A tyrosine on a target loop, followed directly by a proline and a phenylalanine, marks this binding site, and several acidic side chains lie nearby. The target is a putative Campylobacter protease (PDZ domain), and the binder is a 67-residue minibinder with two helices. Every structure and every change in binding described here is computed, and none is measured.

Target sequence: MKFKILSLFLAFNSLAFGAPRPSVEDLQLCYDKNKISQFDYHGHTAIALTGNLAAVLQEDNKSLEKIDYIKHDPYLGLYLIKMPTTLIAPFMMDEKDMKTDMWVNVLEDNATQTGHIKSLAGNLGEFDELSYSADKKGLLLCDCCLMVGIAKGGEKFIGNRYLRHFIKYNDVYYGDIGAVFDGVNGDLAVKSVYPFGLVSGKMQAGDKILSVNEIVPKDLRELNEMVLFAPKGSVLRFEILRADKKQLINIELPKAQDYEKSEHEAVKIAIEKALNNKIQSDKNTTKTITKKQSPKPKILNEYDILQKDYGFRLDKAMFITAITPNSPAHLAGFEVGDLIMQVEKKSVKSAKELQNKLNNYRVNHILVERDNFQFFIRLKK

Starting binder sequence: MKKLTKKQKEEIVKIASEIGENDDNYQSNRRDILAKGGEDAATKLKKLKEKYYEDSSILSKQLEKLM

Candidate 1 is p.Asp23His + p.Leu45Tyr + p.Tyr52Met. On the binder's first helix, Asp23 hydrogen-bonds to target His264 and touches Val267. On the second, Leu45 rests against target Tyr75, and Tyr52 both packs against and hydrogen-bonds to that loop tyrosine, Tyr194. Computed binding goes down sharply. No reliable pose emerges, so the cause is uncertain, although methionine lacks the hydroxyl and ring of Tyr52.

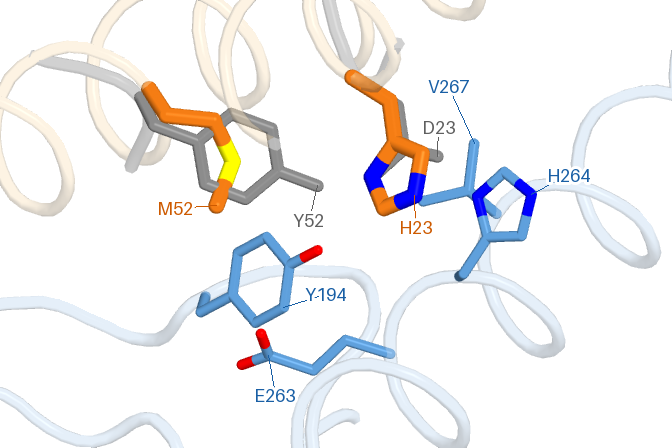
p.Asp23His and p.Tyr52Met are overlaid on the earlier pose, with old side chains gray, new ones orange, and target Tyr194, Glu263, His264 and Val267 blue. In every panel, a dashed line is a polar contact in that particular model; the text counts only contacts that most of the models share.

Candidate 2, again from the starting design, is p.Gly20Asn + p.Leu45Tyr. Gly20 in the first helix grazes target Ile271, and Leu45 meets target Tyr75. The pair is expected to hurt. The binder cannot be placed with confidence, leaving no contacts to explain why.

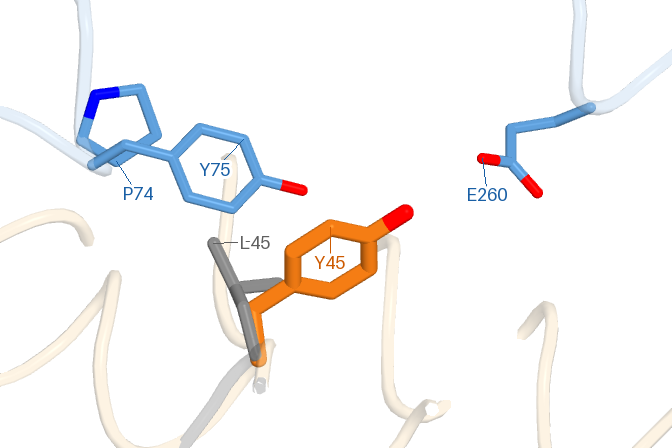
p.Leu45Tyr is overlaid on the earlier pose beside target Pro74, Tyr75 and Glu260.

Candidate 3 combines p.Ile19Met + p.Asp23His + p.Lys49Tyr. Ile19 lies against target Phe196 and Ile271, Asp23 bonds to target His264, and Lys49 in the second helix forms a salt bridge with target Asp176. The modelled interaction gets much weaker, and the pose is uncertain. Removing a positive charge opposite Asp176 may contribute, as may His23, which candidate 1 shares.

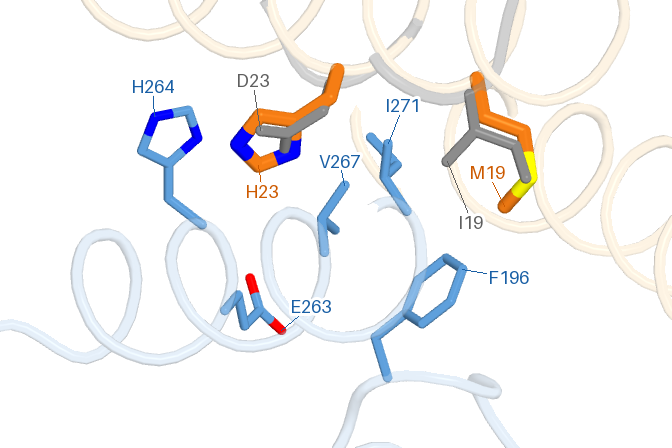
p.Asp23His and p.Ile19Met are overlaid on the earlier pose near target Phe196, His264, Val267 and Ile271.

Candidate 4 is p.Arg30Lys + p.Tyr53Arg. Arg30 in the first helix pairs with target Glu260. Tyr53 in the second hydrogen-bonds to target Asp176 and Glu263 and touches Gly178 and Tyr194. Computed binding goes up, and both mutations are carried forward. Lys30 keeps its salt bridge, while Arg53 forms bridges to Asp176 and Glu263 and still lies against Tyr194. The binder shifts, bringing Lys49 to target Glu260 but drawing Ile19 off target Phe196. A long cation plausibly suits this acidic patch better than a neutral hydroxyl, though neither mutation is tested alone.

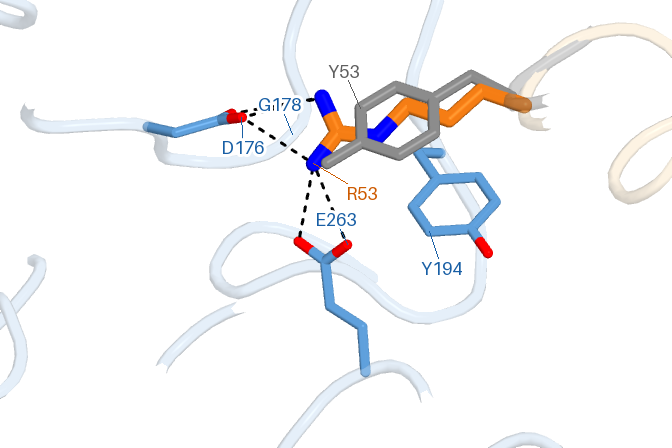
p.Tyr53Arg appears among target Asp176, Gly178, Tyr194 and Glu263, with the old binder overlaid on the new pose.

Candidate 5 adds p.Gln27His + p.Lys36Tyr + p.Arg53Leu. In the first helix, Gln27 brushes target His264 and Lys36 has no lasting partner, while Arg53 bridges the target's acids. By the model, this design is less likely to bind. In a shifted pose, His27 hydrogen-bonds to target Glu263 and Tyr36 reaches target Phe376, but Leu53 retains only the Tyr194 contact. The lost salt bridges probably outweigh these additions.

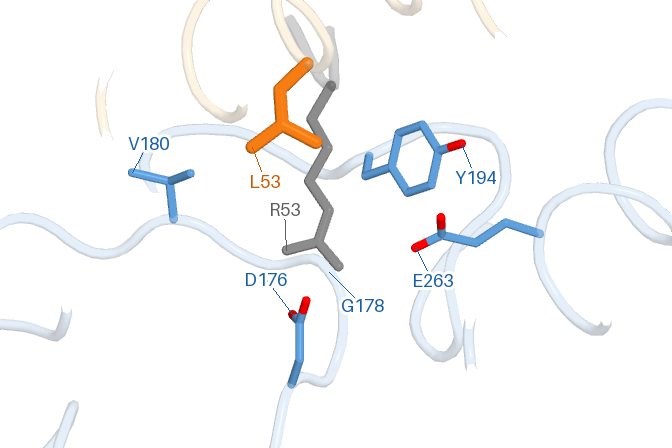
p.Arg53Leu is shown with target Asp176, Tyr194 and Glu263.

Candidate 6 is p.Ile12Phe + p.Lys30Tyr + p.Arg53Asp. Ile12 in the first helix touches target Ala274, while Lys30 and Arg53 pair with the target's acids. Predicted binding falls steeply, and no dependable pose is found. Charge is a likely reason: both cations disappear, and Asp53 would face target Asp176 and Glu263.

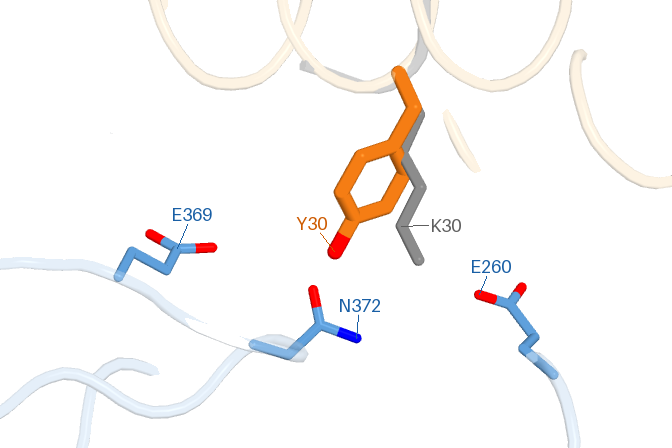
p.Lys30Tyr is overlaid on the earlier pose near target Glu260, Glu369 and Asn372.

Candidate 7 carries p.Lys36Gln + p.Ala42Phe. Lys36 makes no consistent contact, whereas Ala42 in the second helix nestles among target Tyr75, Gly125 and Phe127. These mutations are expected to hurt badly. There is no trustworthy pose to inspect, but a phenyl ring probably overfills a space that fits a methyl group.

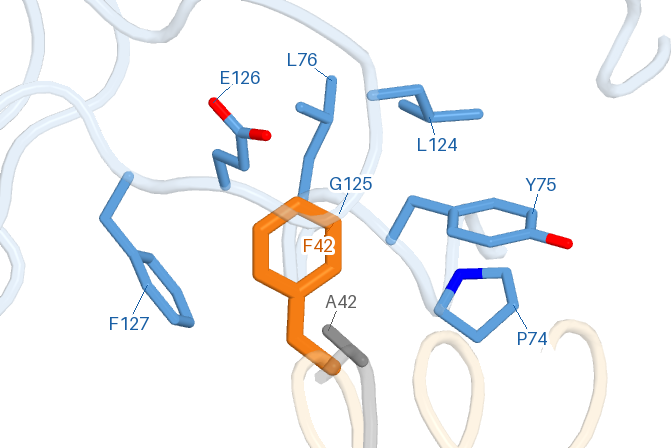
p.Ala42Phe is shown with target Tyr75, Gly125, Phe127 and their neighbours.

Candidate 8 is p.Ala42Asn + p.Leu45Tyr + p.Ser56Met, all on the second helix. Ala42 occupies its niche, Leu45 touches target Pro74 and Tyr75, and Ser56 meets target Tyr194. The modelled interaction gets weaker. Yet Asn42 hydrogen-bonds to the Tyr75 backbone, Tyr45 bonds to target Glu260, and Met56 spreads across target Tyr194, Phe196 and Val267. These contacts do not readily explain the decline.

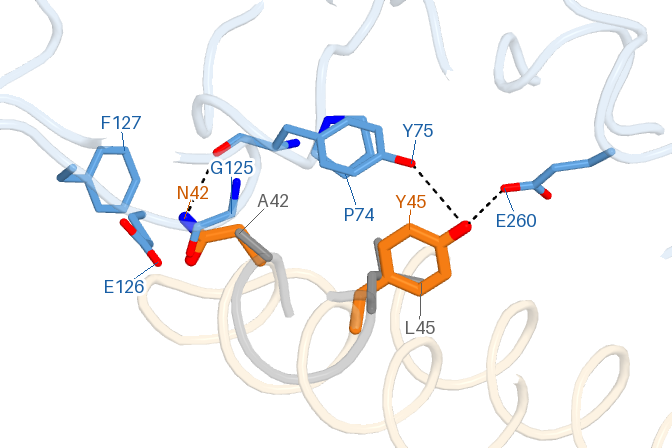
p.Ala42Asn and p.Leu45Tyr appear beside target Pro74, Tyr75, Phe127 and Glu260.

Candidate 9 pairs p.Tyr26Lys + p.Arg53Ile. Tyr26 in the first helix hydrogen-bonds to target Glu260, and Arg53 bridges target Asp176 and Glu263. Computed binding goes down. As the binder moves, Lys26 picks up Glu263 and Ile53 settles against target Val180, Ser192 and Tyr194. A salt bridge from elsewhere and extra packing apparently do not replace the arginine.

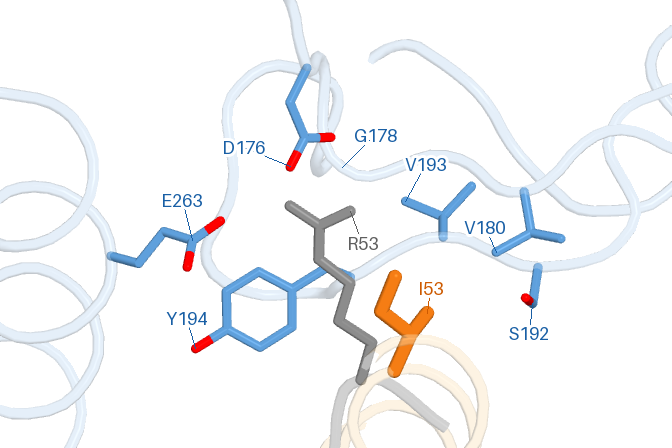
p.Arg53Ile is drawn with target Asp176, Val180, Ser192, Tyr194 and Glu263.

Candidate 10 is p.Thr43Leu + p.Arg53Asn + p.Met67Gln. Thr43 in the second helix hydrogen-bonds to the backbone of target Gly125, Arg53 holds its bridges, and terminal Met67 skims target Lys273 and Asn277. The model makes this design far less likely to bind. The pose shifts, Leu43 loses the hydrogen bond, Asn53 keeps only target Tyr194, and Gln67 grazes target Ala274. Giving up polar anchors at both 43 and 53 may account for the size of the drop.

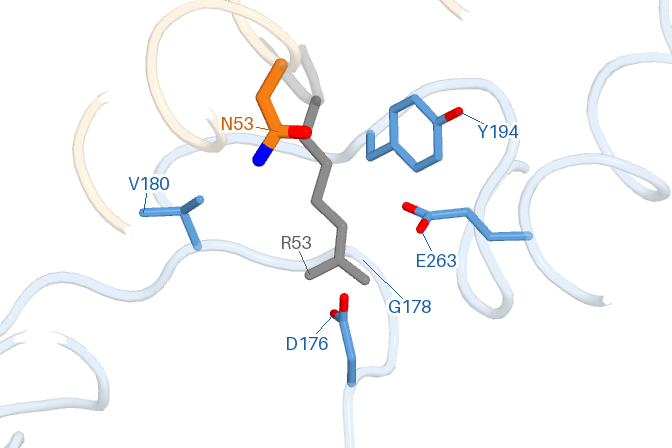
p.Arg53Asn is shown near target Asp176, Tyr194 and Glu263.

Candidate 11, still built on candidate 4, is p.Asp23Tyr + p.Glu39Thr + p.Leu45Phe. Asp23 contacts target His264 and Val267, Glu39 in the connecting loop sits near the like charge of target Asp60, and Leu45 touches target Pro74 and Tyr75. The modelled interaction gets stronger, making this the best design so far. Tyr23 lies across target Glu263, His264 and Val267, Thr39 hydrogen-bonds to Asp60, and Phe45 keeps Tyr75. Binder Ile19 also regains target Phe196. Exchanging repulsion for hydrogen bonding is a plausible benefit, as is the broad ring at 23, but their shares cannot be separated.

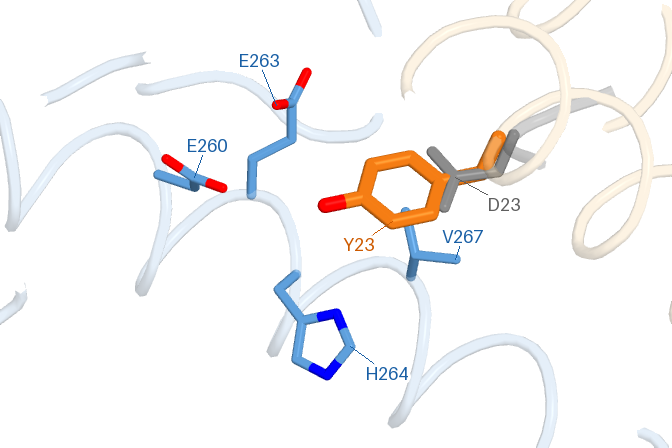
p.Asp23Tyr is drawn with target Glu260, Glu263, His264 and Val267.

Candidate 12 adds p.Ile19Ser + p.Leu34His + p.Ala41Ile. Ile19 rests on target Phe196, Leu34 in the first helix covers target Pro74, and Ala41 in the second just reaches that proline. Computed binding drops a long way. Ile41 now packs against Pro74, but Ser19 and His34 make only glancing contacts, and in the shifted pose Tyr52 loses its hydrogen bond to target Tyr194. Placing polar groups at hydrophobic contacts is the likely cost.

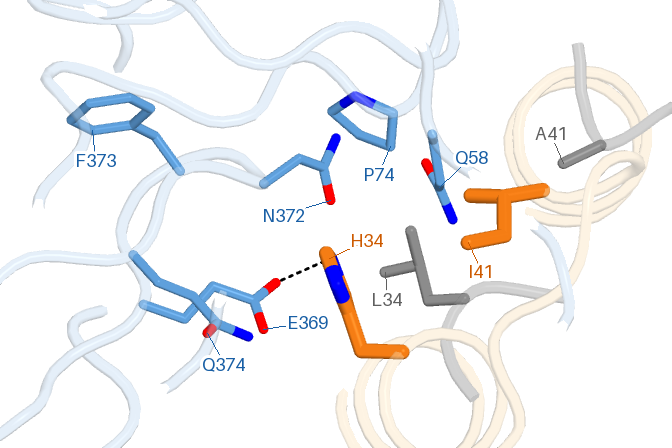
p.Leu34His and p.Ala41Ile appear with target residues including Gln58, Pro74 and Phe373.

Candidate 13 is p.Val13Leu + p.Ala16Arg + p.Ser60Arg. On the first helix, Val13 lightly touches target Leu275, and Ala16 brushes target Ile271 and Ala274. On the second, Ser60 sits against target Pro195. The combination is expected to hurt greatly. No pose is convincing, but bulky, charged arginines may fit poorly against these nonpolar surfaces.

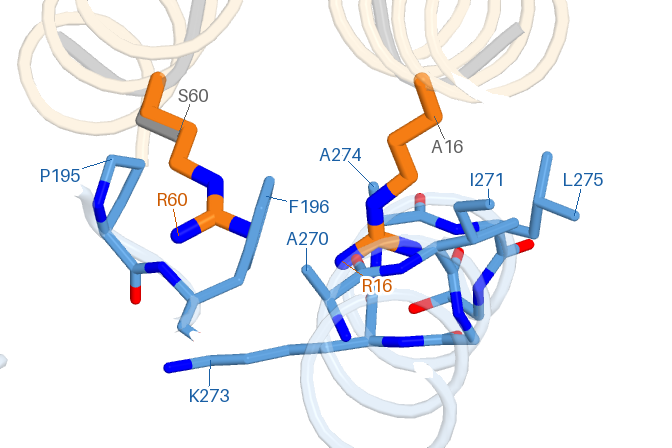
p.Ser60Arg and p.Ala16Arg are overlaid on the earlier pose near target Pro195, Ile271, Ala274 and Leu275.

Candidate 14 is p.Phe45Leu + p.Arg53His. Phe45 touches target Tyr75, while Arg53 now pairs with target Asp176 and lies along Tyr194. The modelled interaction weakens. The binder shifts and Leu45 recovers target Pro74, but His53 keeps Tyr194 without the salt bridge. Histidine, shorter and mostly neutral, is probably a poor substitute for arginine.

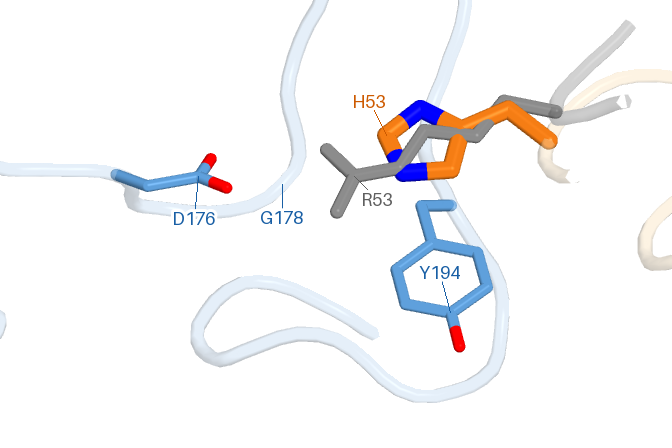
p.Arg53His is shown with target Asp176, Gly178 and Tyr194.

Candidate 15 is p.Leu4Tyr + p.Phe45Leu + p.Ser56Ala. Leu4 in the opening loop has no regular partner, Phe45 touches target Tyr75, and Ser56 meets target Tyr194, Pro195 and Phe196. Computed binding goes up relative to candidate 11, and the mutations are kept. Tyr4 reaches target Asn277, Leu45 covers target Pro74 and Tyr75, and Ala56 rests on Tyr194 and Pro195. The added contact may help, as may a small, helix-favoring side chain against those rings. Since Leu45 appears here too, His53 becomes the likelier cause of candidate 14's decline.

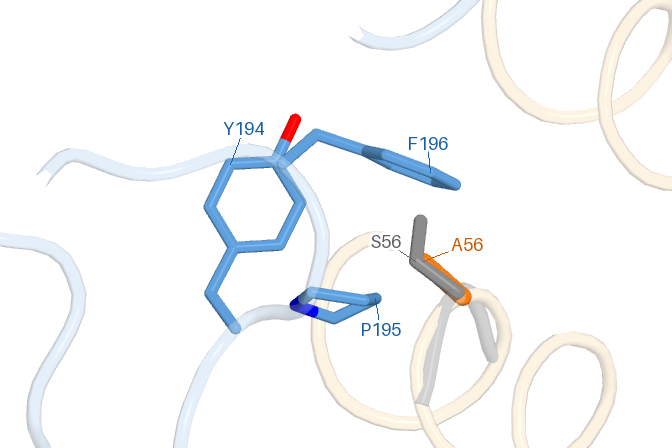
p.Ser56Ala is drawn beside target Tyr194, Pro195 and Phe196.

Candidate 15 is the best design overall, with a confidently modelled interface and much stronger predicted binding than the start. It carries p.Leu4Tyr + p.Asp23Tyr + p.Arg30Lys + p.Glu39Thr + p.Tyr53Arg + p.Ser56Ala, with position 45 back at leucine.

Final binder sequence: MKKYTKKQKEEIVKIASEIGENYDNYQSNKRDILAKGGTDAATKLKKLKEKYREDASILSKQLEKLM

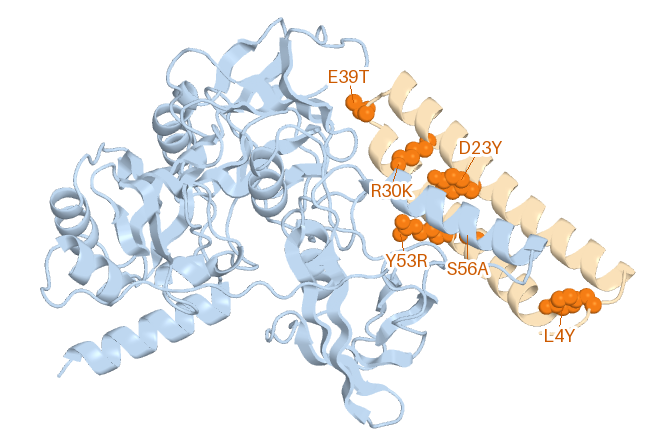
The whole final complex shows the target in pale blue and the binder in pale orange, with side chains that differ from the start as orange spheres.

The predictions favor a binder that meets this target's acids with positive charge: Arg53 and Lys49 at target Asp176, Lys30 at target Glu260, and Lys46 at target Glu126. Arginine at 53 has the most support, since every candidate replacing it lowers computed binding, though always alongside other mutations. Opposite target Asp60, the favored design has a neutral hydrogen-bonding residue, Thr39.

Around these, the predictions favor binder tyrosines at 52 against target Tyr194 and at 23 across target His264 and Val267. They keep hydrophobic side chains at 19 for target Phe196 and at 34 and 45 for the target's Pro74–Tyr75 loop, and small ones at 16, 42, 56 and 60. With the caution that mutations come in groups, they argue against acids facing acids, bulk at those small positions, polar replacements at 19 and 34, histidine at 23 and tyrosine at 45.